The target is a cupin domain-containing protein from Nannocystis.

Target sequence: MSRTGSAILFLIAMTAGCDRAPTTKSEPTPAEVAKPEPPKSPPLPAAVTSLAQAEHRQKGGGAAQIWALARGQNAFLGKLEMAPGGKVPEHRDPTEEYIHILSGSGKFMIDGQSHEVGPGTTIYMPPGALVSFENGPEPLVAIQVFAGPEPAAKYDAWERVPASP

Starting nanobody, numbered sequentially along the chain: QVQLQESGGGLVQPGGSLRLSCAASGDIFSGGLMGWYRQAPGHQRELVAVKGSFGGTKYTESVKGRFTISRDNARKMVYLQMNSLKPEDTAVYYCNAKIIIFDADDFEEYLYWGQGTQVTVSS

Predicted structure:
């Protein structure tokens, strides 16, 4: 029996929701000194956020969940949960991804190599790595970082979960 | 089409043993979770044991230490070795396979059940 739902891979996925416009090249002329890079946006303010205050979103009726713990200029930090038996098909992300397992166990395939992972395991995936994941019989709970944060834009399409009273 | 077929049920005395087998047929995926649930008359179906394709197991507390799940992915088989059987283990035992796929734009859940095999532990 097949079931089709609208789902976005959250663990290690590049989605259509990660939309980046082409950059316009800037070239100096022969008589022109190379221009300095424009000032970057002001630093974001410092923040201290509890889990209860974090933006919480879900996919597949809660089969996948993400808490956006911090959204910095150079990285996204999240807490993710995946239901038992969840699979993330083969994909590539354009930026670095770090995952640290808090509970649960699973298997990563990274560039053709198999890695069984469990609590306390840290997984580093460089940009463009070919990755898939299979969760085991327990819920997976992990900390996820995207550095740069562009792949985390996919979470904006997930269903918002209201904060508990 | 995936089909799951259980075998190995029967009548056994308290303290005895049985081994249940489940054969998967059809176009079944090699990953995901396979396992056993049971249902006694007047009760909800409950998890007994489940095993992932690479490892990892989960047992309900009442069978822990007495039951052992094993899995042969190449033969598409899952087994439940049931030792030290008690009257409260009397139930229909169902083989189960489950996988959830998180695709880029999609979410798919596949859930399969066998027809069940009766286990009766005489008091």
């Amino acid at each position: 029996m097949s079931r089709t739902g609208s789902a976005i891979l959250f663990l290690i996925a590049m989605t259509a929701g990660c939309d980046r416009a082409p950059t316009t090249k800037s070239e100096p002329t022969p008589a022109e000194v190379a221009k300095p890079e424009p000032p970057k946006s002001p630093p974001l303010p410092a923040a201290v956020t509890s889990l209860a205050q974090a933006e919480h979103r879900q996919k597949g009726g809660g089969a996948a969940q993400i808490w956006a713990l911090a959204r910095g200029q150079n990285a996204f930090l999240g807490k993710l949960e995946m239901a038992p038996g969840g699979k993330v098909p083969e994909h590539r992300d354009p930026t670095e991804e770090y995952i640290h397992i808090l509970s649960g166990s699973g298997k990563f395939m990274i560039d053709g190599q198999s890695h069984e992972v469990g609590p306390g395991t840290t997984i580093y995936m460089p940009p463009g790595a070919l990755v898939s994941f299979e969760n085991g019989p327990e819920p997976l709970v992990a900390i996820q970082v995207f550095a740069g944060p562009e792949p985390a834009a996919k979470y904006d399409a997930w269903e918002r979960v209201p904060a508990s009273p | 089409q995936v089909q799951l077929q259980e075998s190995g049920g029967g009548l056994v005395q308290p303290g005895g043993s049985l081994r249940l087998s489940c054969a998967a047929s059809g176009d079944i995926f090699s990953g995901g979770l396979m396992g056993w649930y049971r249902q006694a008359p007047g009760h909800q179906r409950e998890l007994v044991a489940v095993k992932g394709s690479f490892g990892g197991t989960k047992y309900t507390e009442s069978v822990k230490g007495r039951f052992t799940i094993s899995r042969d992915n190449a033969r598409k088989m899952v087994y439940l070795q049931m030792n030290s059987l008690k009257p409260e283990d009397t139930a229909v035992y169902y083989c189960n396979a489950k996988i959830i796929i998180f695709d880029a734009d999609d979410f798919e859940e596949y859930l399969y059940w066998g027809q069940g095999t009766q286990v009766t532990v005489s008091s």

All complexes here were modeled, and all binding outcomes are predictions drawn from them, not measurements.

## Step 1

F102W+Y110E changed CDR3, where F102 lay against target A63, A64, M82 and G86, and Y110 against target M1. The calculation strongly disfavored the pair, so the start remained the running best. W102 kept those neighbors and a backbone hydrogen bond to target K87, while E110 found no lasting partner. Either tryptophan's bulk or the lost M1 contact could have been responsible.

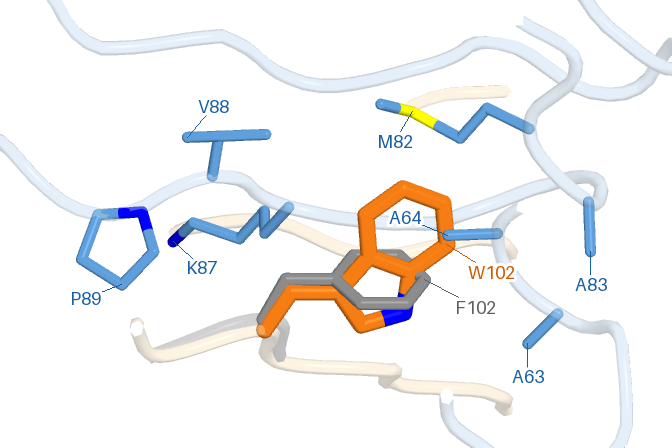
F102W near target A63, A64 and M82, with the old side chain gray, the new one orange and target residues blue. In every panel, a dashed line is a polar contact in that particular model; only those that persist from model to model count as bonds in the text.

## Step 2

D103G+F107V replaced a CDR3 aspartate that grazed target A7, I8, L9 and P89, and a ring resting on target G60 and A63. This was predicted to be beneficial and became the running best. G103 hydrogen-bonded through its backbone to target K59, V107 met K59 and G60, and binder I100 reached A63. Smaller residues may have let the loop settle closer.

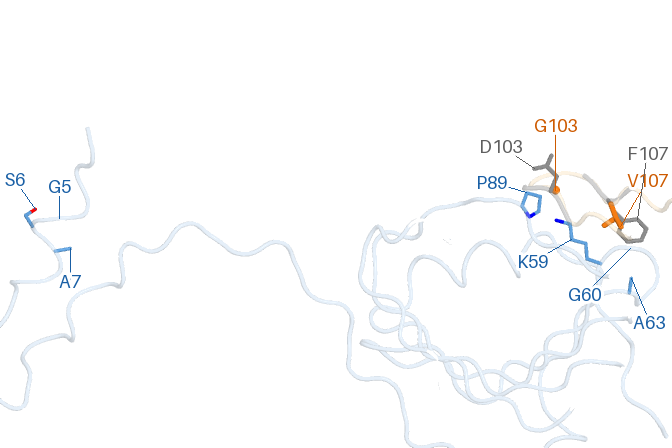
F107V and D103G with target K59, G60, A63 and P89.

## Step 3

V50G+F102M removed a CDR2 side chain touching target P137 and exchanged the ring beside target A63, A64 and M82. The calculation strongly disfavored it. The binder shifted, G50 only brushed P137, M102 lost target G86, and contacts elsewhere with target K87, E116 and G136 went. A cavity left by valine or methionine's flexibility might have loosened the fit.

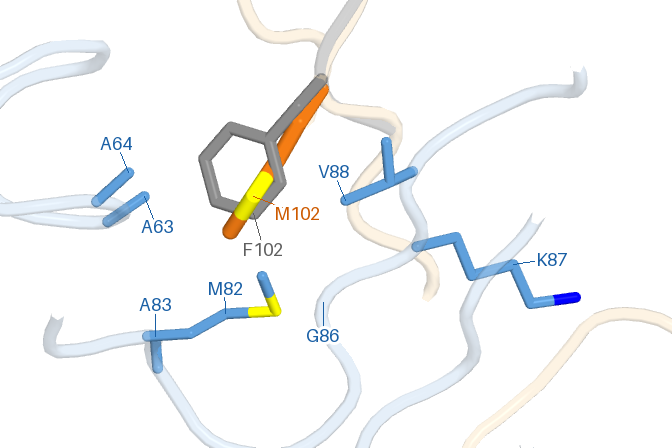
F102M beside target A63, A64, M82 and G86.

## Step 4

G31Y+G52F put rings in CDR1 and CDR2, replacing glycines that skimmed target E134 and P137, respectively. The predicted effect was strongly deleterious. Y31 merely grazed target K87. F52 covered target P84, G85, G136 and P137, but the binder moved and its L33 lost P84, G136 and P137, suggesting that the ring competed for the leucine's surface.

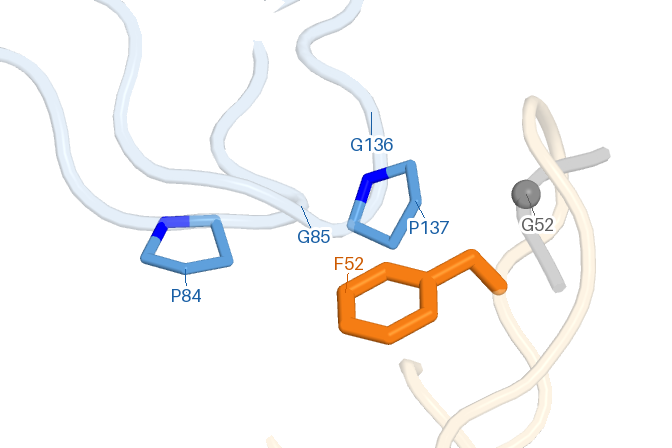
G52F with target P84, G85, G136 and P137.

## Step 5

I100V+I101V shortened CDR3 side chains that touched target A63 and P89, respectively. The calculation disfavored the pair. Backbone hydrogen bonds from position 100 to target G85 and K87 survived, but the A63 contact vanished and the P89 contact faded. Isoleucine's extra carbon probably supplied useful reach.

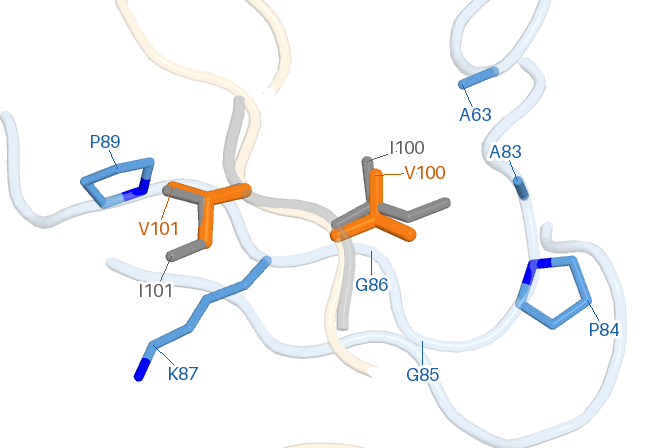
I100V and I101V near target A63, G85, K87 and P89.

## Step 6

G52E+E109W replaced the glycine near target P137 and a CDR3 glutamate without a stable partner. It was predicted to be strongly deleterious. No reliable binding arrangement emerged, so contacts could not explain the result, though a charge may have been poorly suited to the proline's surface.

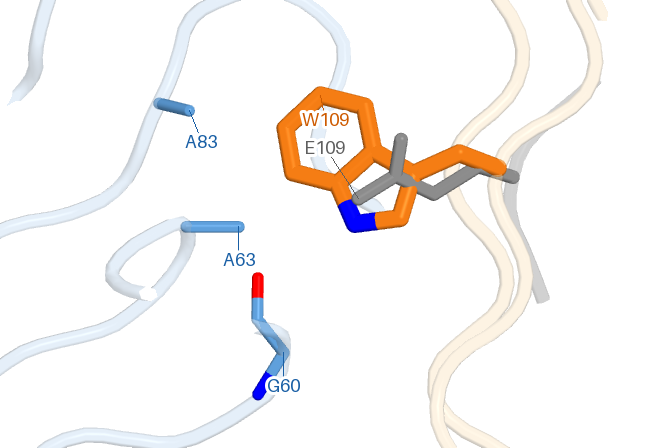
E109W laid onto the earlier design's pose, with target G60, A63 and A83.

## Step 7

F54Y+G56L altered CDR2, where F54 sat against target G106, K107, E116 and E134 through G136, and G56 grazed P137. The calculation strongly disfavored these changes. Y54 hydrogen-bonded to the backbone of target S105 and G136 but left E116, while L56 met S105 and P137. Binder I100 lost its hydrogen bond to target G85, so the local gains may have pulled CDR3 out of line.

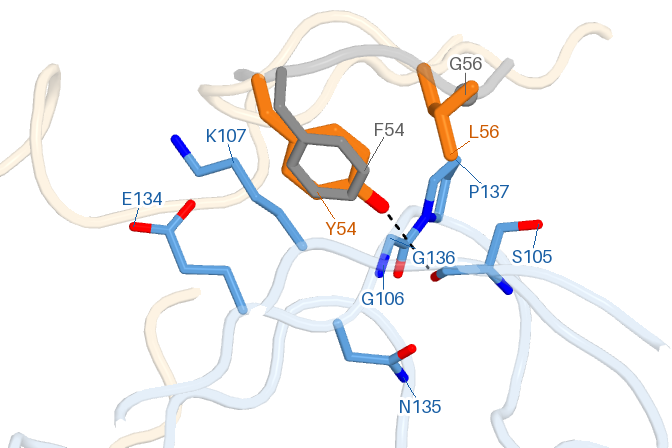
F54Y and G56L among target S105, G106, K107, G136 and P137.

## Step 8

K98L+F102I changed a CDR3 lysine at the edge of target P84 and the ring against target A63, A64, M82 and G86. The calculation favored the pair, which became the running best. L98 still only skimmed P84. I102 kept A63, A64, M82 and its backbone bond to target K87, while binder I101 gained K87 and I100 lost A63. A compact, branched side chain may have suited this nonpolar patch, or removing the lysine's charge may have helped.

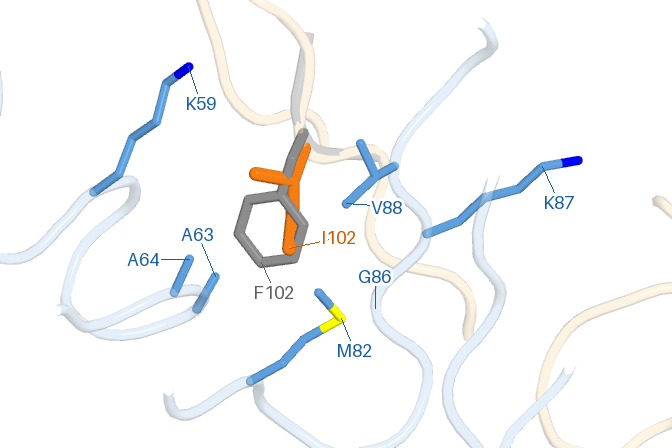
F102I with target A63, A64, M82 and K87.

## Step 9

L33V+I102D shortened the CDR1 leucine spanning target P84, G85, G136 and P137, and put a charge at the position facing target A63, A64 and M82. The prediction was strongly deleterious, with no dependable placement of the binder. Burying aspartate against nonpolar residues would be costly, though the shorter valine could also have contributed.

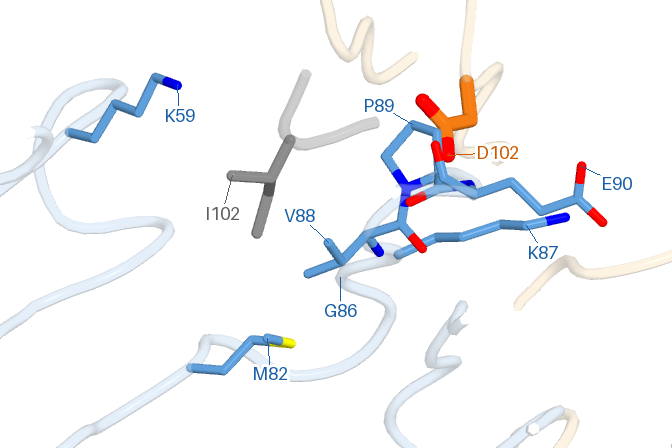
I102D laid onto the earlier design's pose, near target M82, G86 and K87.

## Step 10

L33P+F54L replaced the leucine between target P84 and P137 and the ring then touching target K107, E116 and E134. This was strongly disfavored by the calculation, and the modeled complex was too uncertain to interpret. Proline may have distorted CDR1, and leucine lacked the ring's broad, flat face.

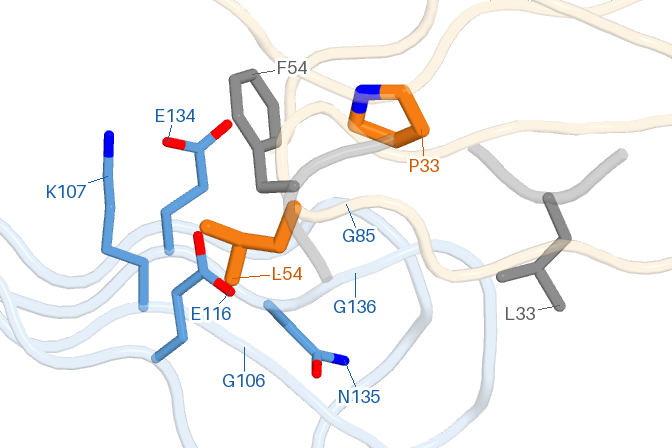
F54L and L33P with target G85, K107, E116 and E134.

## Step 11

G52S+G56N gave small polar side chains to CDR2 glycines that both brushed target P137. The pair was predicted to be beneficial and was carried forward as the running best. S52 stayed at the fringe of target G136 and P137, while N56 and binder K58 came to rest against P137. These modest additions plausibly filled space without displacing neighbors.

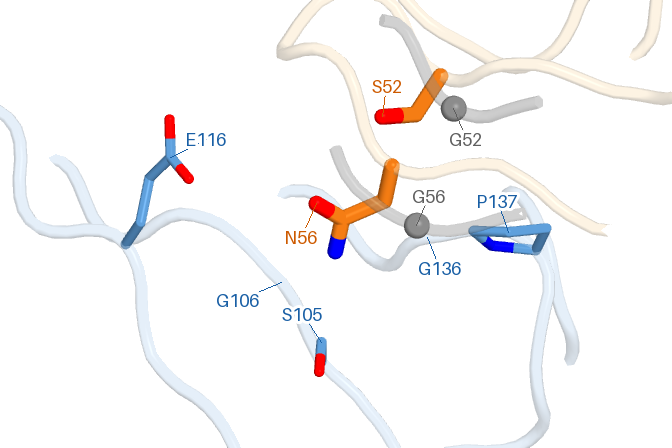
G56N and G52S near target S105, G136 and P137.

## Step 12

S52G+A104M removed the serine skimming target G136 and P137 and enlarged a CDR3 alanine whose backbone hydrogen-bonded to target K59. The calculation disfavored it. G52 had no persistent contact, and M104 kept the bond but added nothing. Serine's loss or an exposed methionine could have accounted for this.

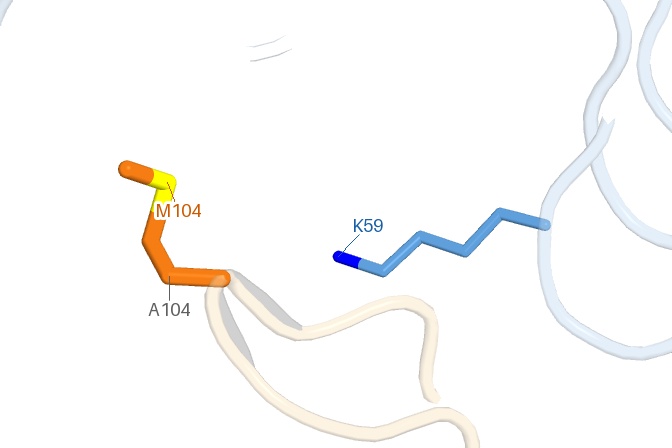
A104M beside target K59.

## Step 13

G31R+I102T replaced the glycine near target E134 and the isoleucine against target A63, A64 and M82. Its predicted effect was strongly deleterious. R31 made a backbone hydrogen bond to target K87, but neighboring binder G32 lost its bond to E134. T102 kept only its backbone bond to K87, probably being too small and polar for the nonpolar patch.

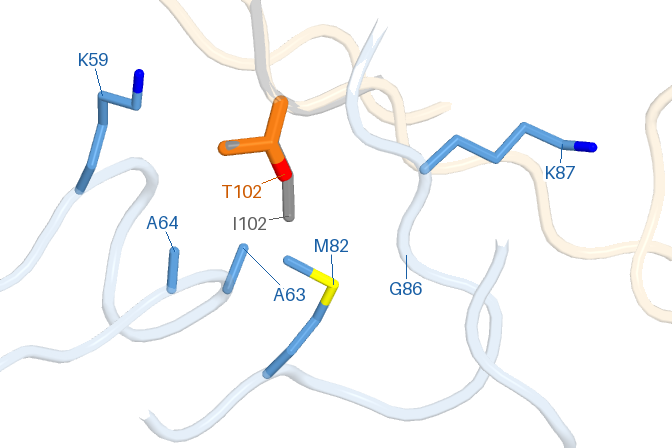
I102T with target A63, A64, M82 and K87.

## Step 14

L33V+F54H changed the leucine covering target P84, G85, G136 and P137 and the ring against target G106, K107, E116, E134 and N135. The calculation strongly disfavored the combination. V33 no longer reached P84 or G85, and H54 lost E116 and N135. Both replacements appeared too small to span their surfaces.

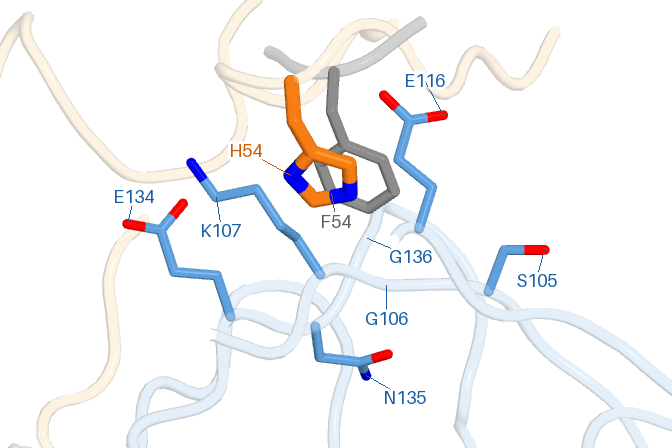
F54H near target G106, K107, E116, E134 and N135.

## Step 15

L33E+F54N made the same positions polar, one facing target P84 and P137, the other target K107 and E134. This was predicted to be strongly deleterious, and the running best stood. No trustworthy complex emerged, possibly because nonpolar contact was removed from CDR1 and CDR2 together.

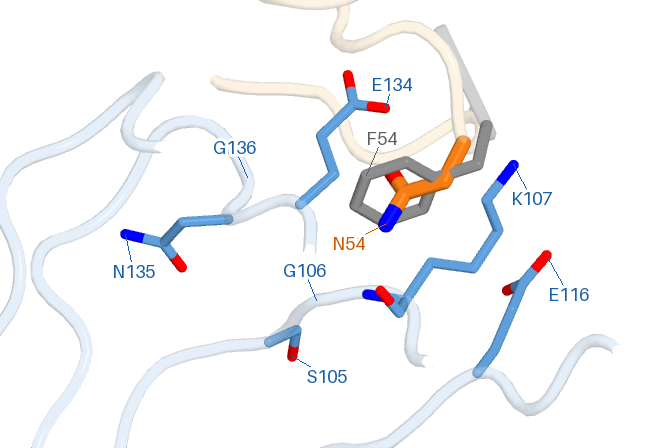
F54N laid onto the earlier design's pose, with target K107, E116 and E134.

## The resulting design

The overall best, from step 11, carried G52S+G56N+K98L+F102I+D103G+F107V. The calculation strongly favored it over the start, and its interface was modeled with confidence.

Final sequence: QVQLQESGGGLVQPGGSLRLSCAASGDIFSGGLMGWYRQAPGHQRELVAVKSSFGNTKYTESVKGRFTISRDNARKMVYLQMNSLKPEDTAVYYCNALIIIIGADDVEEYLYWGQGTQVTVSS

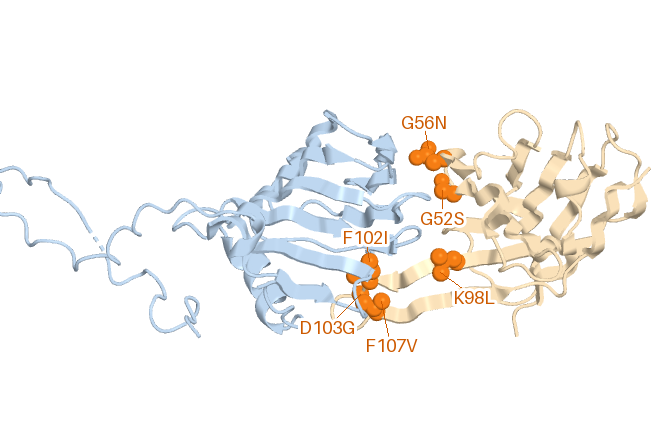
The whole final complex, with the target pale blue, the binder pale orange and side chains differing from the start as orange spheres.

## What the target wants

The predictions favored a CDR3 held by backbone hydrogen bonds, from binder I100 and I102 to the target's G85–K87 stretch and from G103 and A104 to target K59. They favored isoleucines at binder positions 99 through 102, with I102 against target A63, A64 and M82, and a compact V107 beside target K59 and G60.

Elsewhere, they favored binder L33 bridging target P84 and P137, F54 across target K107 and E134, and small polar residues at 52 and 56. Binder G32 and S53 hydrogen-bonded to target E134, and K58 formed a salt bridge with target E138.

Changes came in pairs, so individual effects remained inferences. On that evidence, the predictions favored avoiding replacements of binder L33 or F54, polar residues at 102, shorter ones at 100 and 101, and large ones at 31, 52 or 56.